# Nanobody against a Peptidase A2 domain: substitutions at a mixed greasy and polar site

This site asks a binder to do two jobs at once. Part of it is a nonpolar patch built from helix, strand and loop residues, which rewards close-fitting hydrophobic side chains. Around that patch lie histidines, an asparagine, basic residues and exposed loop backbone, which call for hydrogen bonds or charge in particular places. A side chain that suits one part can be wasted on its neighbor.

The target is a Peptidase A2 domain-containing protein from Candidatus Bathyarchaeota archaeon, and the binder is a nanobody. Every structure and every outcome below was computed; no assay was run.

Target sequence: MRYDTSYDPPAPSLVARLGNPYSTGFMEVRAKLDTGSDITVIPHHAVFELGLIPAGRVFVSSVDEAGEWRYTYFLDLSFQGFRFELVEVIPAKRNDMLLGRDILNKLKALLDGKNMNFDLYDPKD

Starting design: EVQLVESGGGLVRAGGSLRLSCAASLRTSDDDEIWMGWFRQDPGKEREFVAAILLSNGIPSYPDSVKGRFTISKDNARNAVYLQMNNLKPEDTAVYYCAVQVYDEEEDEPYLYWGQGTQVTVSS

This is the structural model for those sequences.
């Protein structure tokens, strides 16, 4: 897979399919691979478009601000032939998805920034 | 701000049916309604999702525990949703809360509003 040059600097990104676990709706979202994210983050508009149901709450803080409680949501996630059910995610003010370590730690990732290529695979495959 | 009024709870024998109603009053034009639905709560437990209907297109959402027994519907003229509960079981006994999730475009945040709850009791 090629790095996405629409990011500056270029980033490993892919198209992910998001679904509501309790319904039939789905949508596609561009997802950036983000080893800096503990938990996968979705755009706010995905909550609206899929009608995602709140799963719980998590306390979210930034480097220089007091934290706040945010609703979490369950969704079904697929990309590159991988499938993950009932993934707990948080929404944020952005247009793309961040694929966090909650998902990336289930896979093996090769990031070749020198050649602008990346791969994702499960070693058992 | 949203105000929610529930009705239709009560006592019913196992295998029976009830229909819950929830009417919403919406007072702000800046909020986008996402869904209306129902959660339920046993004493000492967290609220459990029961059913929701996506207000833009009428598509329902159900967990496996109620799928095939419960049906959610909307009445746009009355700004209301209904939950038809069939083949009720003792484990369906709970306080049922109407809920609406809205999205505030200016704050870019979802908000969740709750009704006061209505008791449903299913006797064996």

Numbering runs sequentially along each chain, not by an antibody scheme. On the target, His44, His45, Val47 and Phe48 are helical, Tyr71, Tyr73 and Pro91 lie in strands, and Asn20, Tyr22, Ser23, Gly51 to Pro54, Lys93 and Arg94 are in loops. The starting design was the first template.

## Ser61→Val / Tyr103→Phe

This round changed Ser61 in CDR2 and Tyr103 in CDR3. The pair scored far below the template in the prediction, so the template was kept. Ser61 had hydrogen-bonded to target Asn20 and touched Tyr22; Val61 kept only Tyr22. Phe103 exchanged Tyr103's hydrogen bond and contact with His44 for contact with Phe48. The binder also shifted, losing backbone hydrogen bonds from Pro60 and Tyr62. Both substitutions removed a hydroxyl, which probably hurt beside polar partners.

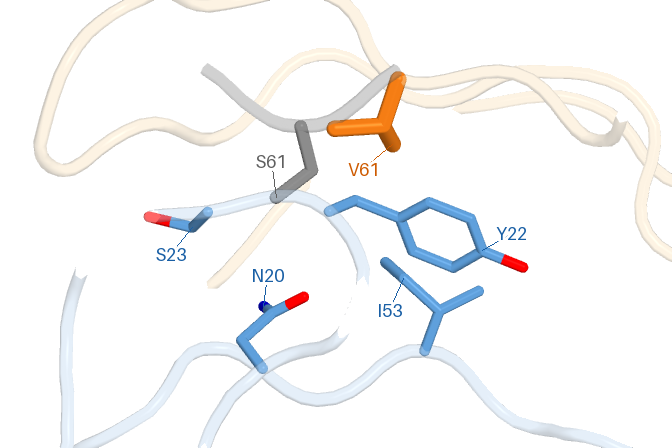
Ser61→Val in close-up, with the old side chain gray, the new one orange and target residues including Asn20, Tyr22, Ser23 and Ile53 blue. In every panel, a dashed line is a polar contact in that particular model; some don't hold up in repeat predictions, and the text doesn't count them.

## Tyr103→Thr / Leu112→Pro

Both substitutions fell in CDR3. By the model, this variant was much less likely to bind, and the template stood. Thr103 still touched His44 but lost the hydrogen bond, while Pro112 gave up Leu112's contact with Tyr71. The pose moved, and Pro60's backbone hydrogen bond to Ser23 disappeared. Threonine's smaller size, with no aromatic ring, may have left His44 poorly covered.

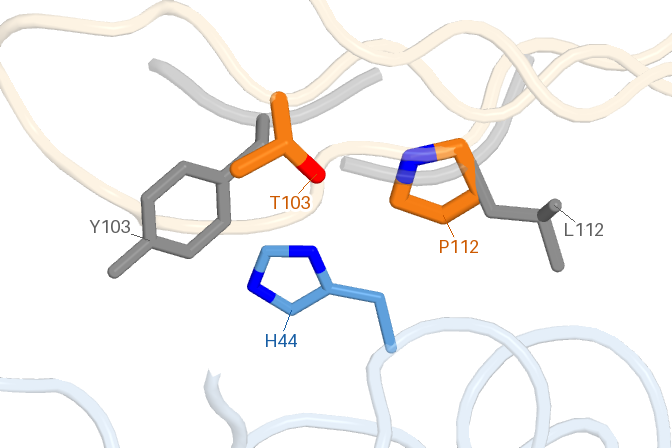
Tyr103→Thr and Leu112→Pro near target His44, with the old binder laid onto the new pose.

## Leu54→Phe / Tyr103→Phe

Here a CDR2 leucine and the CDR3 tyrosine both became phenylalanine. The variant underperformed the template by a wide margin in silico and was not carried forward. Phe54 added Ile53 to Leu54's contact with Gly51, and Phe103 reached Phe48 as well as His44. Against those gains, the hydrogen bond to His44 was lost, as were the backbone hydrogen bonds from Pro60 and Tyr62. The bulkier ring at 54 may have disturbed the neighboring CDR2 contacts.

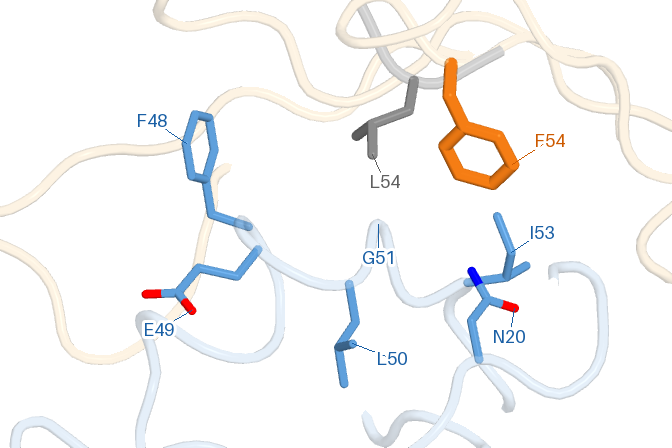
Leu54→Phe beside target residues Phe48, Gly51 and Ile53.

## Pro60→Met / Pro110→Ile

This round replaced two prolines, one in CDR2 and one in CDR3. It came out ahead in the prediction and became the new template. Met60 kept the backbone hydrogen bond to Ser23. Pro110 had only grazed Tyr71 and Tyr73, whereas Ile110 settled against His44, Val47, Phe48 and Pro91. Trp35 and Gln101 also gained contact with Phe48 as the pose shifted. An aliphatic side chain at 110 plausibly suits this largely nonpolar pocket, though the two substitutions were not separated.

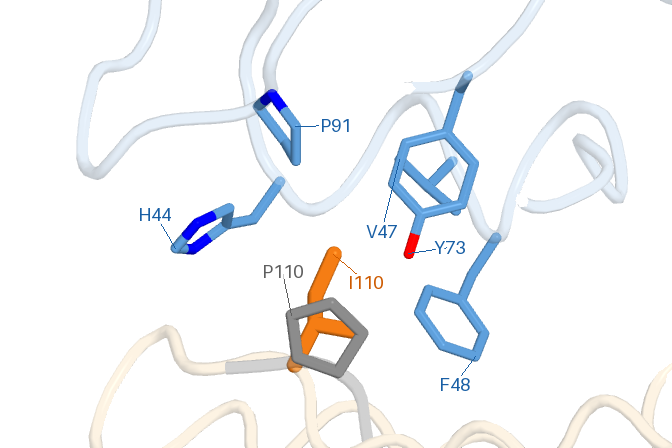
Pro110→Ile among target residues His44, Val47, Phe48, Tyr73 and Pro91.

## Tyr103→Gln / Ile110→Trp

Two neighboring CDR3 contacts changed together. The variant scored far below the template, which was retained. In the template, Tyr103 covered His44, His45 and Phe48, next to Ile110's nonpolar contacts. The model found no reliable placement for the variant, so there are no new contacts to interpret. Swapping an aromatic for a polar chain while enlarging its neighbor may have upset the shared surface.

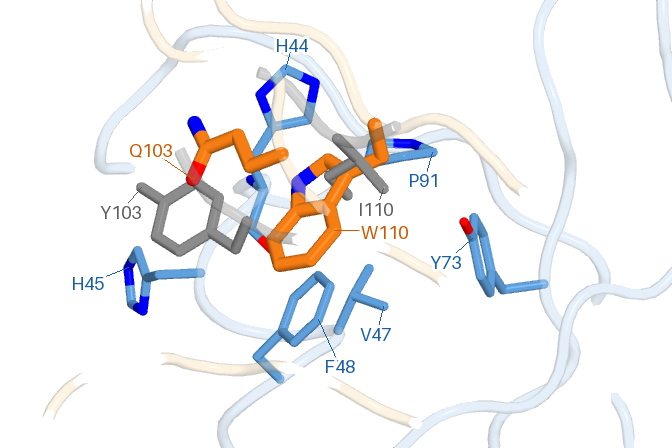
Tyr103→Gln and Ile110→Trp laid onto the earlier design's pose, near target His44, Val47, Phe48 and Pro91.

## Ser61→Arg / Val102→Arg

This round put arginine at one CDR2 and one CDR3 position. It came out behind in the prediction, and the template did not change. Arg61 touched Tyr22 and Ile53 but lost the hydrogen bond to Asn20. Arg102 lost even Val102's slight contact with Phe48. Ile34 gained Val47, Phe48 and Gly51, while Trp35 and Gln101 let go of Phe48. Neither new positive charge found an opposite charge on the target, a likely cost.

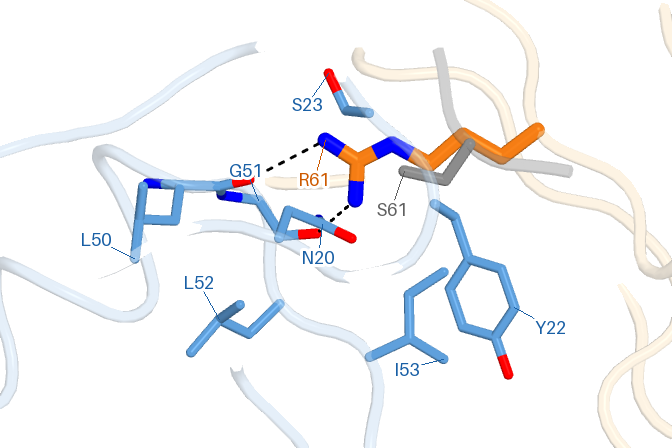
Ser61→Arg near target Asn20, Tyr22, Gly51 and Ile53.

## Gln101→Trp / Glu109→Met

Both substitutions were in CDR3. The result was far less likely to bind, by the model, and the template was kept. Gln101 had touched Phe48, Pro54 and Tyr73 and hydrogen-bonded to Tyr73 and the backbone of Leu52. Trp101 kept the rest but lost Tyr73 entirely. Met109 still touched Lys93 but could not form Glu109's salt bridge. That lost charge pairing is one plausible contributor.

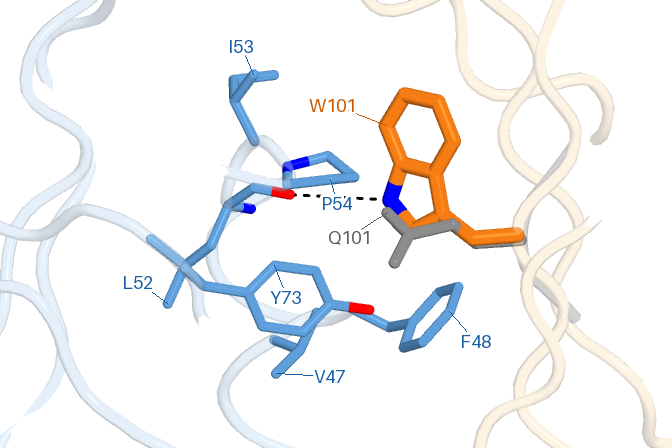
Gln101→Trp beside target Phe48, Leu52, Pro54 and Tyr73.

## Trp35→Gln / Leu55→Met

A CDR1 tryptophan and a CDR2 leucine were replaced. The variant outperformed the template in silico and took its place. Trp35 had covered Phe48, Gly51, Ile53 and Pro54; Gln35 touched only Gly51 but kept a hydrogen bond to its backbone. Residue 55 had no lasting target contact before or after. Leu54 gained contact with Gly51. The contacts alone do not explain the gain, since much of the tryptophan's surface contact was given up.

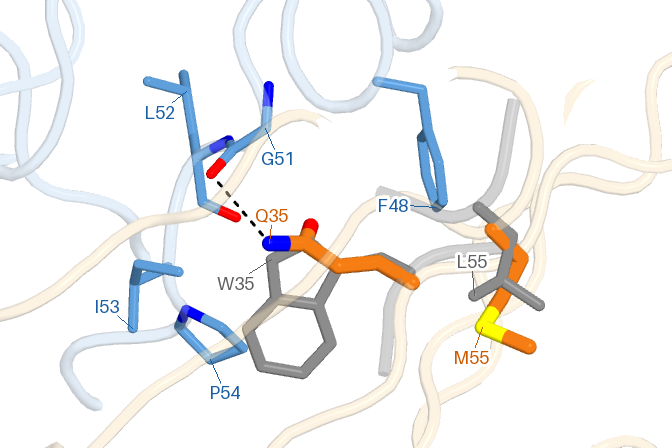
Trp35→Gln and Leu55→Met near target Phe48, Gly51, Leu52, Ile53 and Pro54.

## Gln35→Ile / Gln101→Arg

This round changed the new CDR1 glutamine and the CDR3 glutamine. It scored far below the template, which stayed in place. Gln35 and Gln101 had both hydrogen-bonded to loop backbone, at Gly51 and Leu52 respectively. The variant had no dependable predicted pose, so its contacts cannot be compared. Isoleucine's side chain cannot hydrogen-bond, which may have mattered at 35, but the pair was not separated.

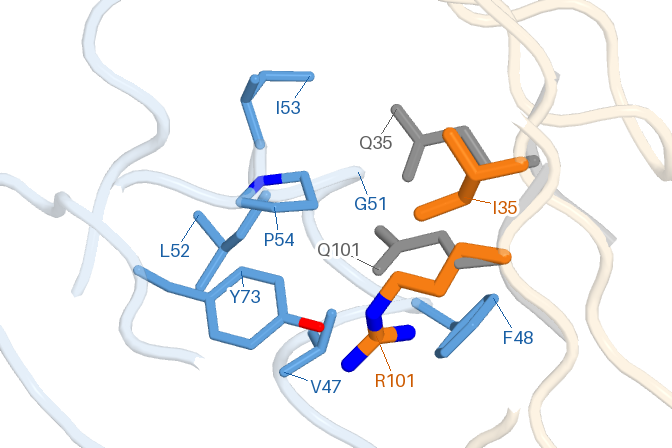
Gln35→Ile and Gln101→Arg laid onto the earlier design's pose, near target Phe48, Gly51, Leu52 and Tyr73.

## Val102→Pro / Asp108→Glu

Two CDR3 positions changed. The variant scored level with the template in the prediction and was not adopted. Pro102, like Val102, only brushed Phe48. Glu108 kept contact with Lys93 but lost Asp108's contact and hydrogen bonds with His44. Gln35's hydrogen bond moved from the backbone of Gly51 to that of Leu52, and Gln101 lost some contacts. Keeping a negative charge near Lys93 may have helped offset the losses.

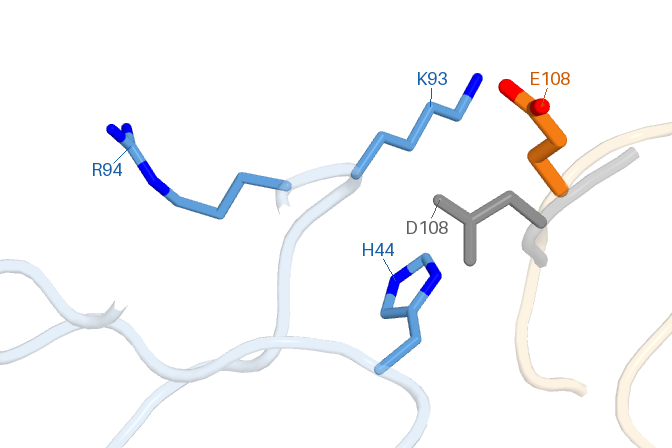
Asp108→Glu near target His44, Lys93 and Arg94.

## Val102→Ala / Leu112→Ile

This round made two conservative CDR3 substitutions. In silico it neither gained nor lost appreciably, and the template remained. Ala102 still just grazed Phe48, and Ile112 held the same contacts with Pro54 and Tyr71 as Leu112. Glu33 gained a hydrogen bond to His44, although Glu109 now sat near target Glu68, a repulsive pairing. Leucine and isoleucine are similar in size and polarity, which fits the small effect.

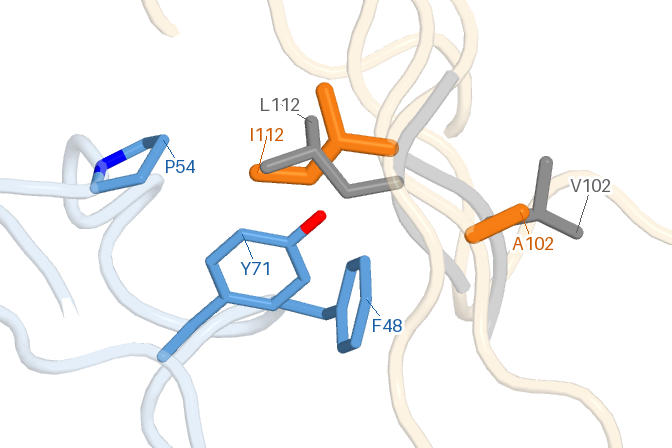
Val102→Ala and Leu112→Ile beside target Phe48, Pro54 and Tyr71.

## Leu54→Tyr / Ser61→Glu

Both substitutions were in CDR2. The variant came out far behind in the prediction, leaving the template unchanged. Tyr54 hydrogen-bonded to the backbone of Phe48 and Gly51 but no longer lay against Phe48. Glu61 kept the hydrogen bond to Asn20 while losing Tyr22 and Ile53. The backbone hydrogen bonds from Met60 and Tyr62 also vanished. The larger side chains may have strained a close-fitting loop.

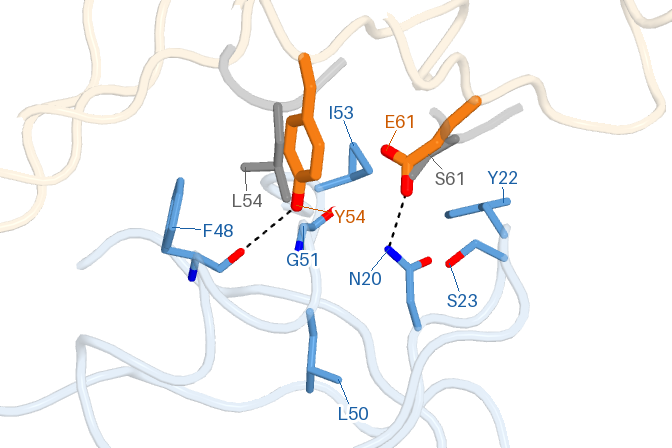
Leu54→Tyr and Ser61→Glu near target Asn20, Tyr22, Phe48, Gly51 and Ile53.

## Glu33→Gln / Ser61→Asp

One CDR1 and one CDR2 residue changed. The model rated this variant much less likely to bind, so it was set aside. Gln33 made less contact with Phe48 than Glu33 had. Asp61 preserved the hydrogen bond to Asn20 and contact with Tyr22 but lost Ile53. Again the backbone hydrogen bonds from Met60 and Tyr62 were gone. The new charge at 61 gained no oppositely charged partner, a possible penalty.

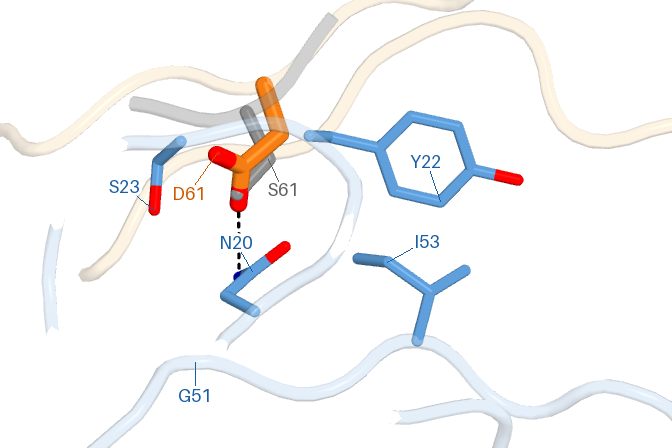
Ser61→Asp near target Asn20, Tyr22, Ser23 and Ile53.

## Ser61→Val / Ile110→Ser

This round put a nonpolar residue in CDR2 and a polar one in CDR3. It scored far below the template, which was kept. Val61 touched Tyr22 and Ile53 but could not hydrogen-bond to Asn20. Ser110 hydrogen-bonded to His44 but gave up Ile110's nonpolar contacts. Met60's backbone hydrogen bond to Ser23 was lost too. Each side chain was plausibly mismatched in polarity to its surroundings.

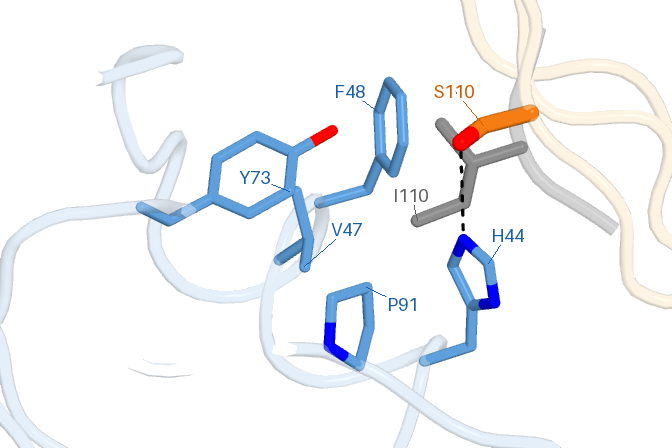
Ile110→Ser among target residues His44, Val47, Phe48, Tyr73 and Pro91.

## Ser61→His / Asp108→Thr

A CDR2 serine and a CDR3 aspartate were replaced. The variant underperformed heavily in silico, and the template held. His61 touched Asn20 and Gly51 and hydrogen-bonded to the backbone of Leu50, but lost Tyr22 and Ile53. Thr108 hydrogen-bonded to Lys93 yet lost His44. Backbone hydrogen bonds from Met60 and Tyr62 disappeared. Threonine also removed a negative charge beside Lys93, which may have added to the loss.

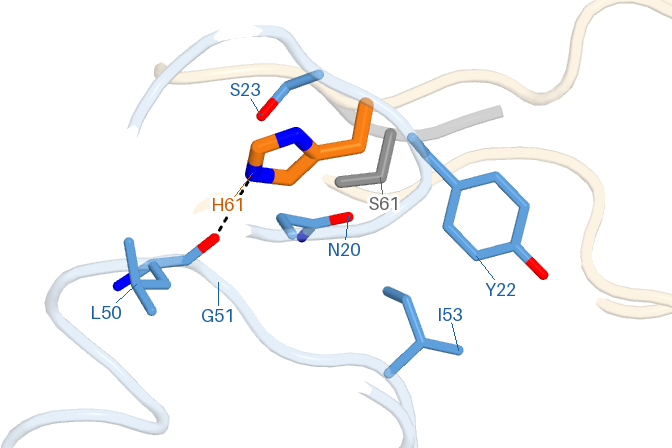
Ser61→His near target Asn20, Tyr22, Leu50 and Gly51.

## Tyr103→Ile / Ile110→Ser

Two CDR3 contacts changed character. The variant was about as likely to bind as the template, by the model, and was not carried forward. Ile103 moved from the histidines toward Val47 while keeping Phe48. Ser110 lost its predecessor's contacts and hydrogen-bonded to Tyr73. Glu105 gained Phe48, but Phe39 and Leu54 each lost a contact. Isoleucine at 103 may have replaced some of the nonpolar contact lost at 110.

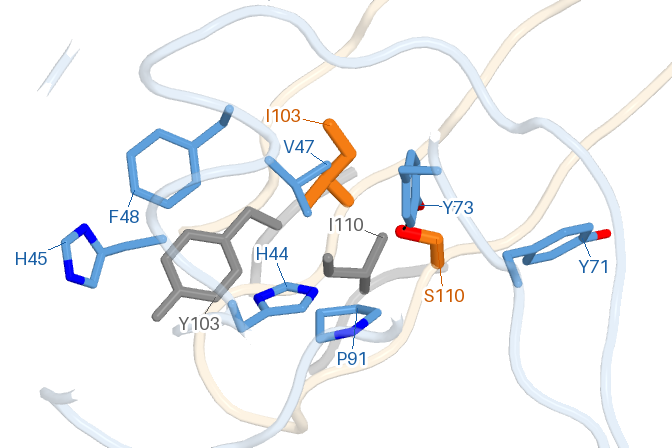
Tyr103→Ile and Ile110→Ser near target His44, Val47, Phe48, Tyr73 and Pro91.

## Gln101→Ala / Ile110→Val

Both CDR3 substitutions shortened a side chain. The variant scored below the template, which was retained. Ala101 lost all of Gln101's target contacts, including both hydrogen bonds. Val110 touched Tyr71 instead of the His44, Val47, Phe48 and Pro91 surface. The smaller side chains probably left part of the site uncovered.

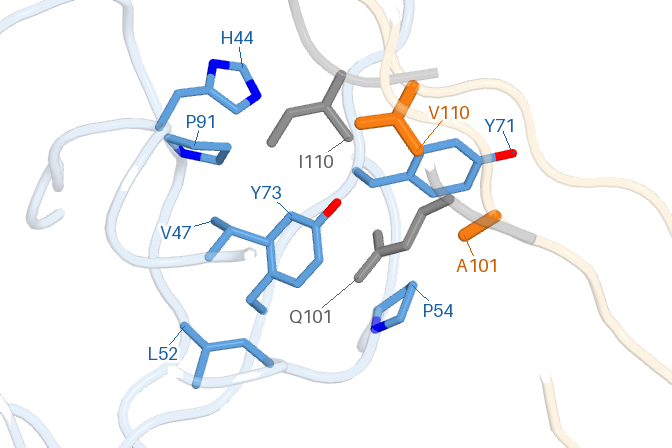
Gln101→Ala and Ile110→Val near target Val47, Leu52, Pro54, Tyr73 and Pro91.

## Gln101→Leu / Val102→Ile

Two adjacent CDR3 residues became aliphatic. The variant matched the template in the prediction and did not replace it. Leu101 kept contact with Phe48, Pro54 and Tyr73 but lost both hydrogen bonds. Ile102 still only skimmed Phe48, and Gln35 now hydrogen-bonded to the backbone of Leu52 rather than Gly51. Leucine's retained nonpolar contact may have offset the missing polar ones.

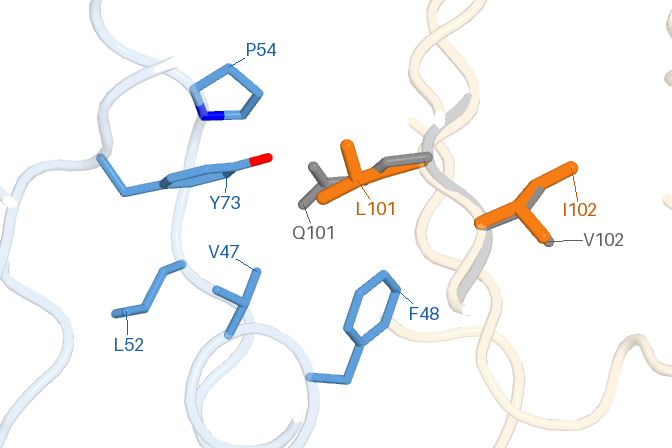
Gln101→Leu and Val102→Ile near target Phe48, Leu52, Pro54 and Tyr73.

## The final design

The overall best was the template set by Trp35→Gln / Leu55→Met, which also carried Pro60→Met / Pro110→Ile. It scored far above the starting design in the prediction, with a confidently modelled interface.

Final design: EVQLVESGGGLVRAGGSLRLSCAASLRTSDDDEIQMGWFRQDPGKEREFVAAILMSNGIMSYPDSVKGRFTISKDNARNAVYLQMNNLKPEDTAVYYCAVQVYDEEEDEIYLYWGQGTQVTVSS

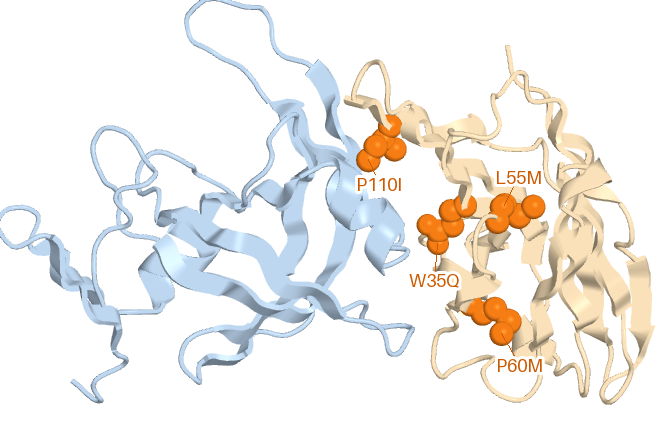
The whole final complex, with the target pale blue, the binder pale orange and the side chains that differ from the start shown as orange spheres.

## What this target wants from a binder

The predictions favor keeping a small, polar, uncharged serine at 61, within reach of Asn20 and Tyr22. Valine, arginine, glutamate, aspartate and histidine all came out behind there, though always with a partner substitution. Keeping the hydrogen bond to Asn20 was not enough: the acidic versions did so and still fell far behind. The backbone hydrogen bond from residue 60 to Ser23 also seems worth protecting, as it was missing from many of the weakest variants. Leucine at 54 is the safer choice, since both aromatic replacements fell behind in combination.

In CDR3, isoleucine at 110 suits the surface formed by His44, Val47, Phe48 and Pro91. Serine there was tolerated only alongside Tyr103→Ile, so the two positions are best designed together. Tyrosine at 103 is a sound default. At 101, a medium-sized side chain that reaches Phe48, Pro54 and Tyr73 is favored: glutamine and leucine scored level, while alanine, tryptophan and arginine came with losses. Position 102 accepts small or medium uncharged residues, and 112 accepts leucine or isoleucine.

Near Lys93, acidic residues at 108 and 109 make chemical sense, although no round tested either alone. Glutamine at 35 can hydrogen-bond to the backbone of Gly51 or Leu52, and both arrangements appeared in variants that scored level. The main things to avoid are charge or extra bulk at 61, aromatic bulk at 54, and changes that strip nonpolar contact from 101 and 110 together.